Substitutions in a minibinder against Ignicoccus 30S ribosomal protein S18

The target, 30S ribosomal protein S18 from Ignicoccus, or possibly one domain of it: MLSHIILHYDTSIVALIGDEIVGYAFSAVEVKRGKRCIHLLNIAVDPKFQGIGIGKAMLERIVEIACEKGIDCIVLEVSVANQRAIKFYEANGFKKVDLLKNYYPWGEDAYLMIRNIVKCRA

The starting binder, a minibinder of 91 residues: MSEGREFKSMEEIENVIEEEAKEMMEKLKGMDPKKARFTLQREFQKYFMKVMKLSRQLRKKGLVLRVPISIKFDEKGRPYLDKIRVRVRKR

Predicted structure:
């Protein structure tokens, strides 16, 4: 089913089934208060292939990349209205750590969610 | 099936993709960090959508597109392009 996940560079990845791109995760390295974190800017799986673990596999690949680079956490913002994404992140080790009121220009709130990288096994 | 523009060479594809990323990041310079973050998210999503579509088109021709890109944030939270290397190769 899922053929493999290719590291395009550093922290951004694509997921493949055969030769088709079926998902991607766009992320960037951020330094906040002296800590290096991966800021997950977008993660998406082709609707045709949702529900079979591709999103989880991409997150685990990002954790492996963080370990290789000595990065301590993965951080993201998600709309409080996006229950599906929130459940997905919580199932994958992310925790809500703040409520960012009026985060979006039109006044919508976001949760700040973090996954700490505490176990690095090669 | 789309009847759009055809790229003349793999090198042209690589150059266009790399130039578009650099131009996008240049426009973020000087922006307030919050504006730069929202702008980056919007523009990079559009950028990656183009990359994915092109990757699928090239795959049908036996070619593999790779766009490794690294963006970091400075202490003020301003994004910058760390590294990009675009490659198109035969499978």
């Amino acid at each position: 089913m899922l053929s493999h996940i290719i590291l395009h560079y550093d922290t951004s990845i694509v997921a493949l089934i055969g030769d088709e791109i079926v998902g991607y995760a766009f992320s960037a390295v951020e330094v906040k208060r002296g800590k290096r974190c991966i800021h997950l800017l977008n993660i998406a799986v082709d609707p045709k292939f949702q529900g079979i673990g591709i999103g989880k596999a991409m997150l685990e690949r990002i954790v492996e990349i963080a370990c290789e680079k000595g990065i301590d956490c993965i951080v993201l913002e998600v709309s409080v209205a996006n229950q599906r994404a929130i459940k997905f992140y919580e199932a994958n080790g992310f925790k809500k750590v703040d409520l960012l009121k009026n985060y979006y220009p039109w006044g919508e709130d976001a949760y700040l969610m973090i996954r700490n990288i505490v176990k690095c096994r090669a | 099936m789309s009847e759009g523009r055809e790229f003349k060479s793999m090198e042209e594809i690589e150059n266009v993709i790399e130039e578009e990323a650099k131009e996008m990041m240049e426009k973020l310079k000087g922006m307030d960090p919050k504006k730069a973050r929202f702008t980056l998210q919007r523009e990079f999503q559009k950028y990656f959508m183009k990359v994915m579509k092109l990757s699928r088109q090239l795959r049908k021709k036996g070619l593999v597109l790779r766009v490794p890109i690294s963006i970091k944030f400075d202490e003020k939270g301003r994004p910058y392009l760390d590294k990009i290397r675009v490659r198109v190769r035969k499978r």

The site is largely a face of the target's β-strands, where I21, Y24, F26, A28 and L41 offer nonpolar surface. Around it lie the target's Y9, its acidic D10, D19 and E30, and a loop bearing Y103, Y104 and P105. The starting binder meets this surface mainly with its second helix, its second strand and nearby loops. All structures and verdicts on binding here are computed, and none has been checked by experiment. Each mutant is made from, and compared with, the best design so far, called the incumbent.

1. What does R37N, in the binder's second helix, do to the starting design? Predicted affinity decreases. R37 forms a salt bridge with target E30 and rests against target H39, although it also lies near the like charge of target K32. Asparagine is shorter and neutral, so it cannot supply that ion pair. The mutant cannot be placed reliably on the target, however, which leaves the cause uncertain. The starting design remains the incumbent.

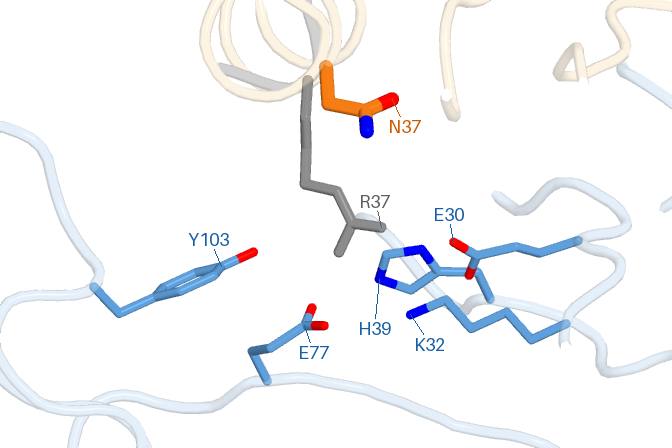
R37N near target E30, K32 and H39, with the old side chain in gray, the new one in orange and target residues in blue. These views use one predicted model apiece and draw its polar contacts as dashes; only those that persist from model to model count as bonds in the text.

2. How does the binder fare with K83L, in a loop just after its third strand? The modelled interface improves. K83 lies against target Y9, whereas leucine makes no lasting contact with the target, so the benefit is probably indirect. Neighbouring binder D82 now packs against and hydrogen-bonds to Y9, and it is no longer close to the like charge of target D10. Binder I71 also reaches target L41. These gains may outweigh the loss of the hydrogen bond from binder S70 to D10 and of R37's packing on target H39. K83L is carried forward.

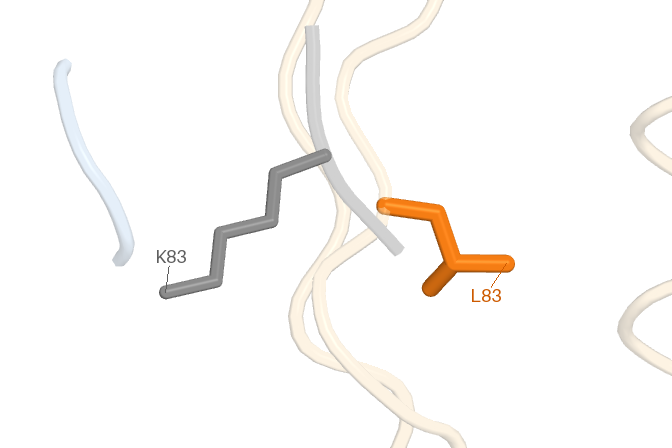
K83L, with the old binder laid onto the new pose and no target residue near enough to draw.

3. With L83 in place, what is the effect of R37N? The mutant is much less likely to bind, by the model. In this incumbent R37 only grazes target H39, yet its replacement leaves no dependable bound pose. Such a faint contact does not account for so large a change. Asparagine is a poor helix former, so one possibility is that it unsettles the helix that faces the target. R37 stays.

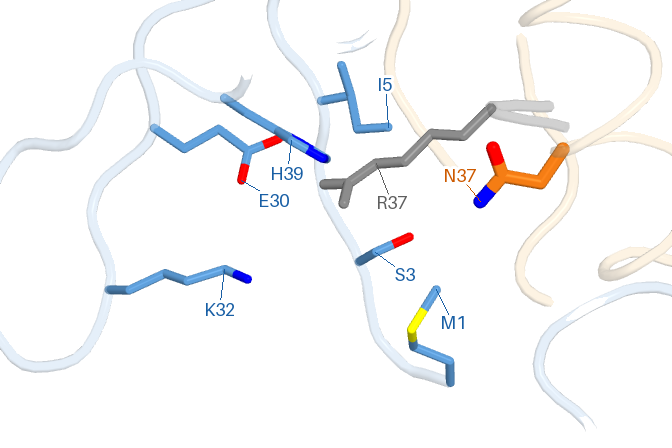
R37N, with target E30, K32 and H39 among the residues drawn.

4. What follows from pairing Q41W in the second helix with S70R in the second strand? The predicted effect is strongly negative. Binder Q41 packs against target L41 and hydrogen-bonds to its backbone, while binder S70 sits against target Y9. Both replacements are much bulkier, and tryptophan lacks the flexible amide that suits glutamine to a backbone partner. The mutant has no trustworthy pose. Crowding is a plausible cause, but it cannot be assigned to either substitution alone, and neither is kept.

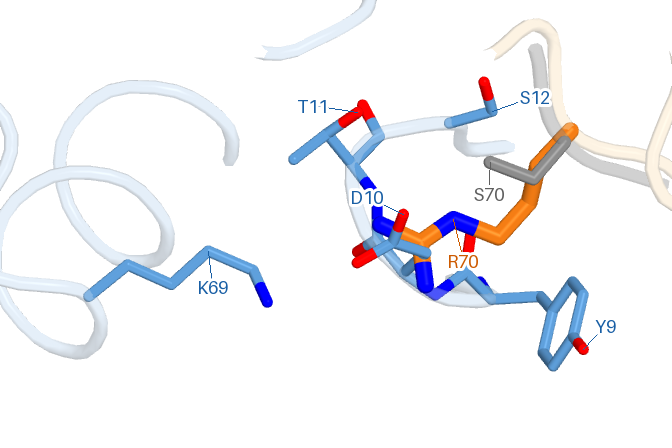
S70R near target Y9, D10 and S12, with the mutant laid onto the earlier design's pose.

5. Is the binder helped or harmed by L58A in the second helix together with P68T in a loop? It becomes a far poorer predicted binder. L58 has no persistent contact with the target and P68 merely brushes target Y9, so the contacts say little about why the mutant finds no convincing pose. Trimming a leucine can weaken a binder's own packing, and removing a proline can loosen a loop. Either might be at work here, and the incumbent stands.

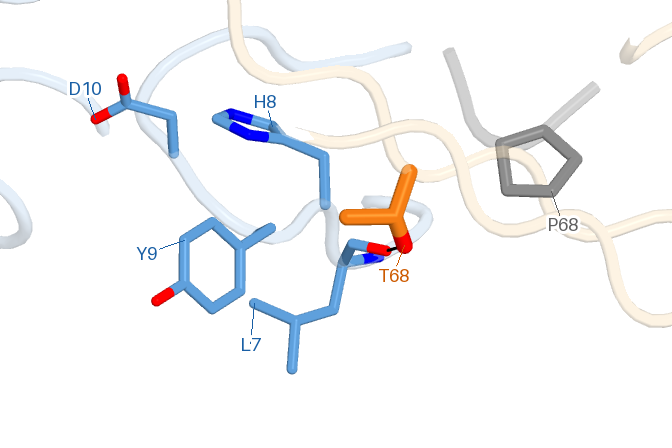
P68T beside target L7, H8, Y9 and D10.

6. What happens with F48T, in the second helix? The modelled interface deteriorates. The phenylalanine ring spreads over target V14, I21, Y24 and F26, a broad hydrophobic patch. Threonine keeps F26 and touches target Y9 but gives up the rest, and binder S70 loses its packing against Y9. A small, partly polar side chain seems unable to cover this patch as a ring does. F48 is retained.

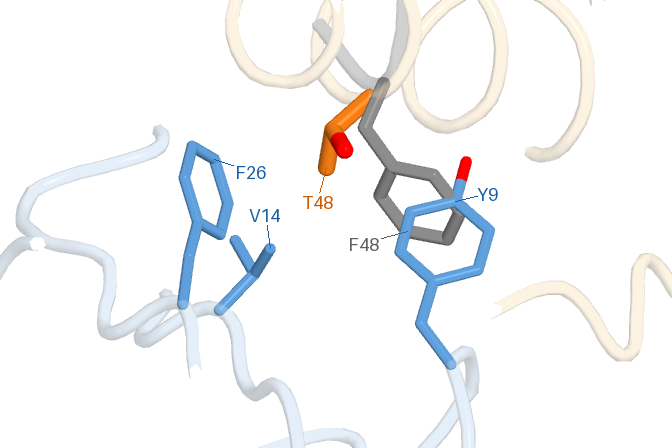
F48T with target Y9, V14 and F26, the old binder laid onto the new pose.

7. How do F44L and Y47W, about a turn apart on the second helix, perform together? Predicted affinity increases substantially. L44 packs against target F26 just as F44 does, and position 47 has no sustained target contact as either tyrosine or tryptophan. The differences appear elsewhere. Binder Q41 gains a backbone hydrogen bond with target N42, R66 forms a salt bridge with target D19, and S70 recovers its hydrogen bond to target D10, while binder D82 leaves target Y9. The pair may let the binder seat itself better, though their separate contributions are unknown. Both join K83L in the new incumbent.

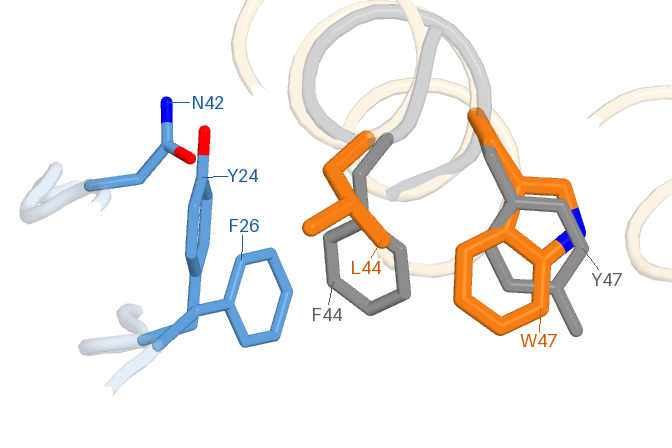
F44L and Y47W with target Y24, F26 and N42.

8. What comes of R56F in the second helix combined with F73Y in the second strand? By the model, this mutant is less likely to bind, and it adopts a different pose. R56 forms salt bridges with target E20 and D46, despite the nearby positive charge of target K48. F56 trades these for packing against target L16 and I21. F73 covers target A28, V29, E30 and H39, whereas Y73 hydrogen-bonds to E30 and lies against E30 and target K32. The new contacts apparently do not repay the lost ion pairs and packing, but with a paired change and an altered pose, neither substitution can be singled out. Both are dropped.

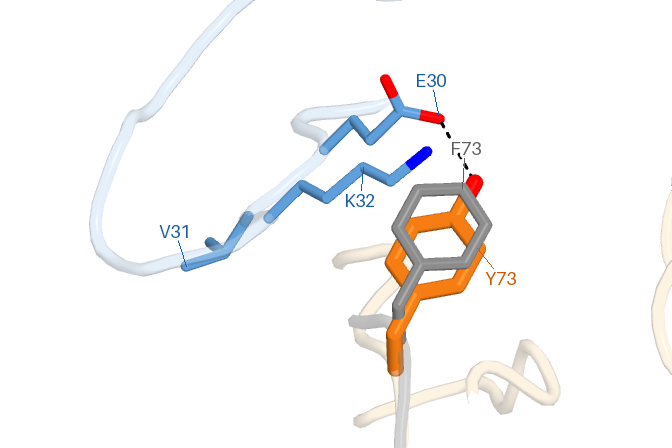
F73Y near target E30, V31 and K32, with the old binder laid onto the new pose.

9. What does R37N do now that the incumbent carries L44 and W47? The modelled interface deteriorates sharply. Here R37 forms salt bridges with target E30 and E77, hydrogen-bonds to target H39 and packs against target L41. N37 makes a hydrogen bond to target Y103 instead. The disturbance extends along the helix: binder Q41 loses its hydrogen bond to the backbone of L41, and binder S55 loses both its packing and its hydrogen bond at target I21. This suggests that asparagine affects how the whole helix sits. The incumbent is unchanged.

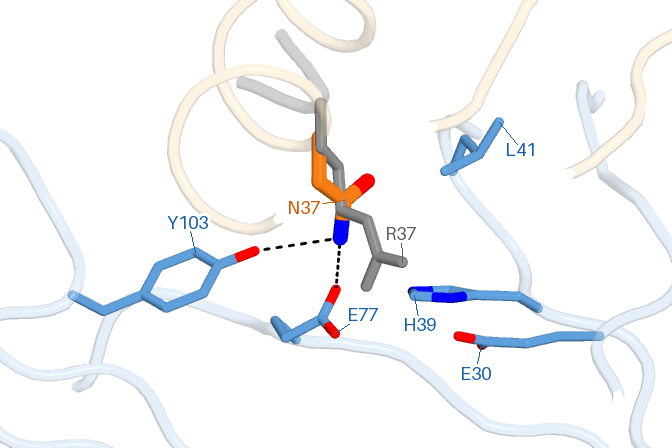
R37N among target E30, H39, L41, E77 and Y103.

10. Does I71V, which removes a methyl group in the second strand, make a difference? Yes, the predicted effect is positive. I71 packs against target F26, A28 and L41. Valine lets go of A28, keeps F26 and L41, and gains a backbone hydrogen bond with target S12. Binder F73 shifts from target V29 to L41, while R66 leaves target L7 and S70 loses its bond to target D10. Valine is still hydrophobic and β-branched, well suited to a strand, and its smaller size may let the backbone approach the target more closely. I71V is carried forward.

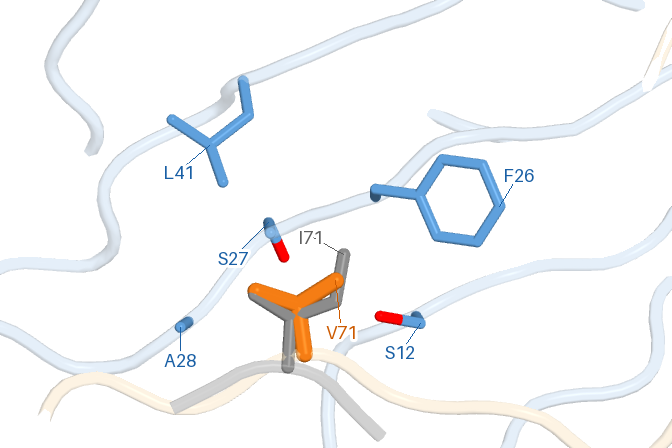
I71V with target S12, F26, S27, A28 and L41.

11. And how does R37N fare alongside V71? Predicted affinity decreases steeply. The arginine's salt bridge with target E30, hydrogen bond to H39 and packing against L41 give way to glancing contacts with target H39, L41, E77 and Y103. Binder F38 also comes off Y103, and binder Q41 loses its hydrogen bond to the backbone of L41 and its packing against target N42. Asparagine again appears to disturb its neighbours on the helix, and it is not adopted.

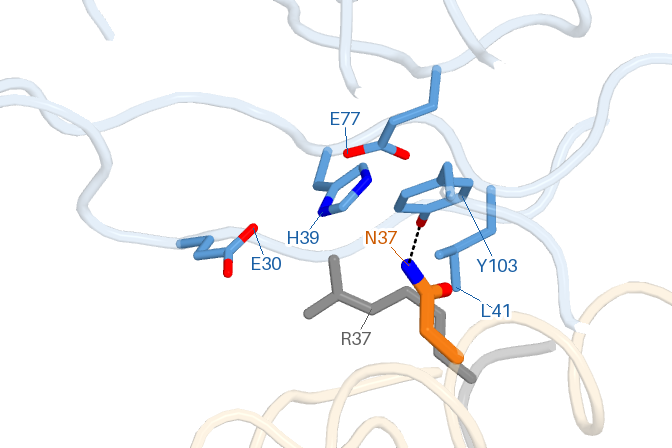
R37N with target E30, H39, L41, E77 and Y103.

12. What is the result of I69Q, in the loop leading into the second strand? The mutant is a poorer predicted binder. I69 rests against target F26. Glutamine keeps that contact and adds a hydrogen bond to the backbone of target I13, and binder V71 picks up target S27, so the contacts alone do not explain the decline. Perhaps burying a polar amide beside an aromatic ring costs more in lost hydration than the new bond returns. I69 stays.

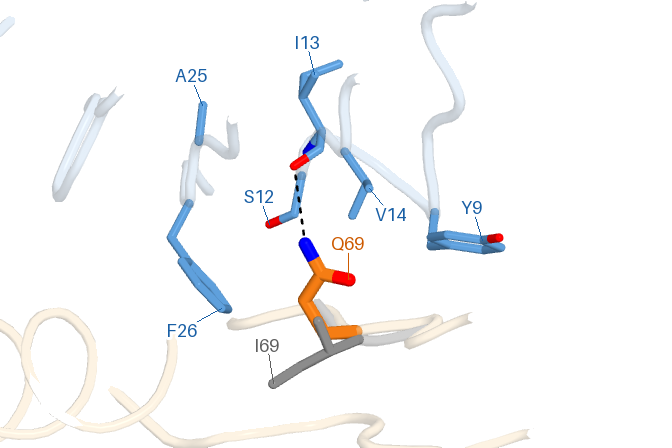
I69Q near target S12, I13, V14 and F26.

13. How does the model judge K72N, in the second strand? The predicted effect is negative. K72 forms a salt bridge with target D10, while N72 only skims target A28 and V29. No other contact is gained or lost, so the likeliest reading is that this position needs length and positive charge to engage the aspartate. The incumbent keeps K72.

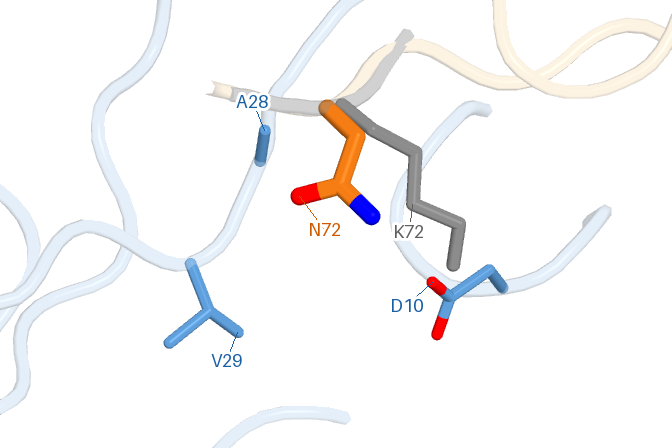
K72N with target D10, A28 and V29.

14. What about R37V in the second helix? Predicted affinity is essentially unchanged. Valine gives up the salt bridge with target E30 and the hydrogen bond to H39, making only light contact with target H39, L41 and Y103. Binder F38 loses target Y103, Q41 loses its packing against target N42, and F73 loses target L41. The contacts do not show why this is tolerated, but the result means that losing the salt bridge cannot by itself explain the asparagine mutants. Unlike N37 in the same background, V37 preserves the hydrogen bond from binder Q41 to the backbone of L41, and a nonpolar side chain may be easier to bury here than a short amide. With no gain, R37 remains.

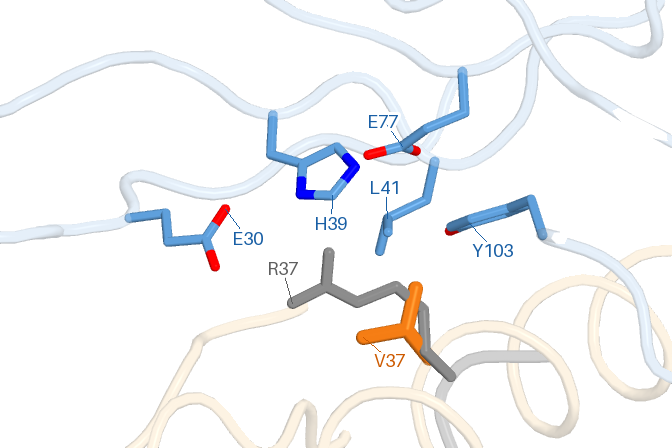
R37V among target E30, H39, L41, E77 and Y103.

15. What does R66M do in the binder's first strand? It makes binding far less likely, by the model. R66 forms a salt bridge with target D19. Methionine is also long and flexible, but it is uncharged and holds no stable contact with the target. Neighbouring binder L65 slips off target I21, and R37's added packing against target H39 seems little compensation. The ion pair probably secures this strand beside the hydrophobic patch. R66 is retained.

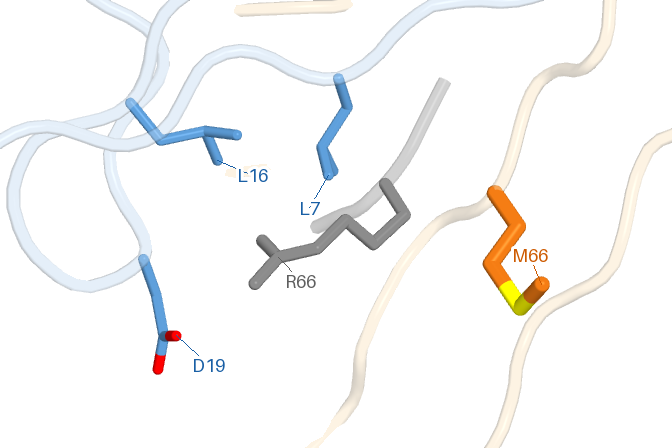
R66M with target L7, L16 and D19.

16. How does the binder respond to F48W in the second helix? The modelled interface is about as good as before. Tryptophan keeps the phenylalanine's contacts with target I21, Y24 and F26 and extends to V14. Binder R66 additionally meets target L16, and L83 meets target Y9. The patch appears to have room for a larger ring, although the extra contacts bring no clear predicted benefit. The incumbent keeps F48.

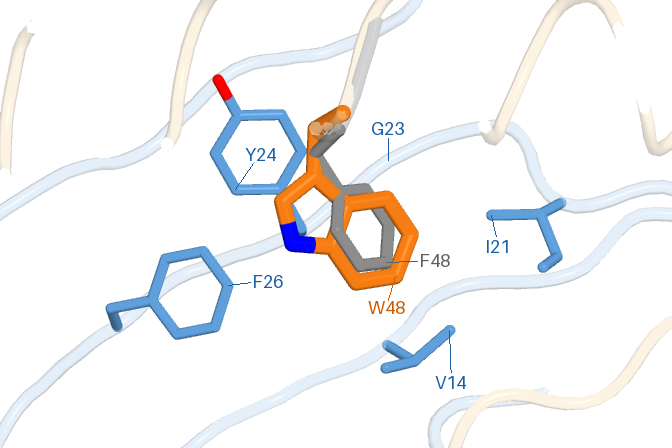
F48W with target V14, I21, Y24 and F26.

17. What is the outcome of F48L at the same position? Predicted affinity decreases. Leucine still touches target Y24 and F26 but no longer reaches I21. Binder M52 moves from Y24 to target D46, and Q41 loses its packing against target N42. Binder L44 picks up N42 and V67 gains a backbone hydrogen bond with Y24, seemingly without making up the difference. Taken with threonine and tryptophan, this suggests that position 48 needs the breadth of an aromatic ring as well as hydrophobicity. F48 stays.

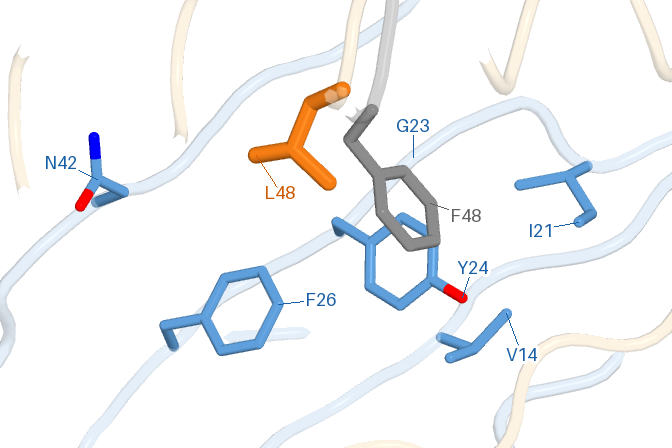
F48L near target I21, Y24, F26 and N42.

18. What happens when S55A removes a hydroxyl from the second helix? The mutant is a much poorer predicted binder. S55 packs against target I21 and hydrogen-bonds to its backbone, whereas alanine scarcely reaches that residue. Binder L65 also loses I21, and at the other end of the site R37 loses its packing against target L41. Alanine generally favors helices, so the likely cause is the missing hydroxyl, which may hold the helix in position against the target's strand. The substitution is not kept.

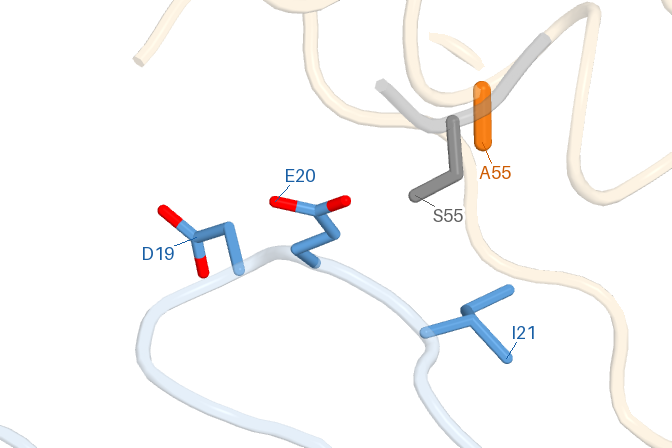
S55A beside target D19, E20 and I21.

The best design overall is the mutant from trial 10, which carries F44L, Y47W, I71V and K83L. It is a far better predicted binder than the starting design, and its interface is modelled with confidence.

Its sequence: MSEGREFKSMEEIENVIEEEAKEMMEKLKGMDPKKARFTLQRELQKWFMKVMKLSRQLRKKGLVLRVPISVKFDEKGRPYLDLIRVRVRKR

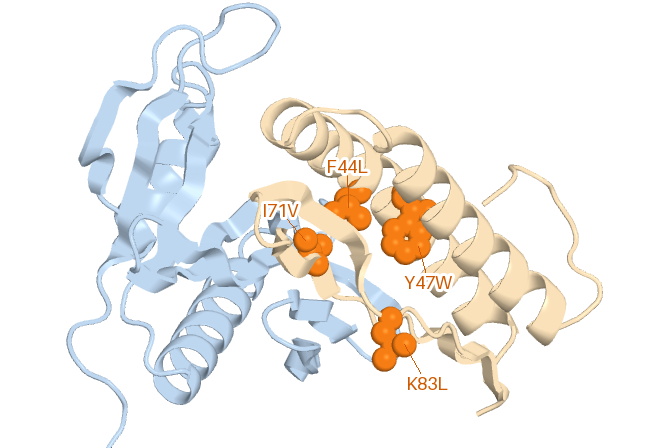
The whole final complex, with the target in pale blue, the binder in pale orange and the side chains that differ from the start as orange spheres.

Against this target, the predictions favor a hydrophobic centre over the target's I21, Y24, F26 and L41. Binder position 48 does best with an aromatic ring, either phenylalanine or tryptophan. Around it, isoleucine is preferred to glutamine at 69 and valine to isoleucine at 71, where the backbone hydrogen-bonds with target S12. L44 and W47 are favored as a pair, and leucine is preferred to lysine at 83, although W47 and L83 seem to act indirectly. Binder F38, M52 and F73 extend the packing in the model, but none is tested alone.

Around that centre, the predictions favor precisely placed polar groups: serine at binder position 55 for the backbone of target I21, arginine at 66 for target D19, and lysine at 72 for target D10. Binder Q41, bonded to the backbone of target L41, and R56, paired with target E20 and D46, look worth keeping, though each is changed only alongside another residue. Position 37 accepts arginine or valine.

The predictions argue against asparagine at binder position 37, smaller side chains at 48, a polar amide at 69, loss of the hydroxyl at 55 and loss of the charge at 66 or 72. They also disfavor Q41W with S70R, L58A with P68T, and R56F with F73Y. Added contacts do not reliably raise predicted affinity here, and the changes the model rewards are those that preserve the hydrophobic centre and appear to let the binder settle better around it.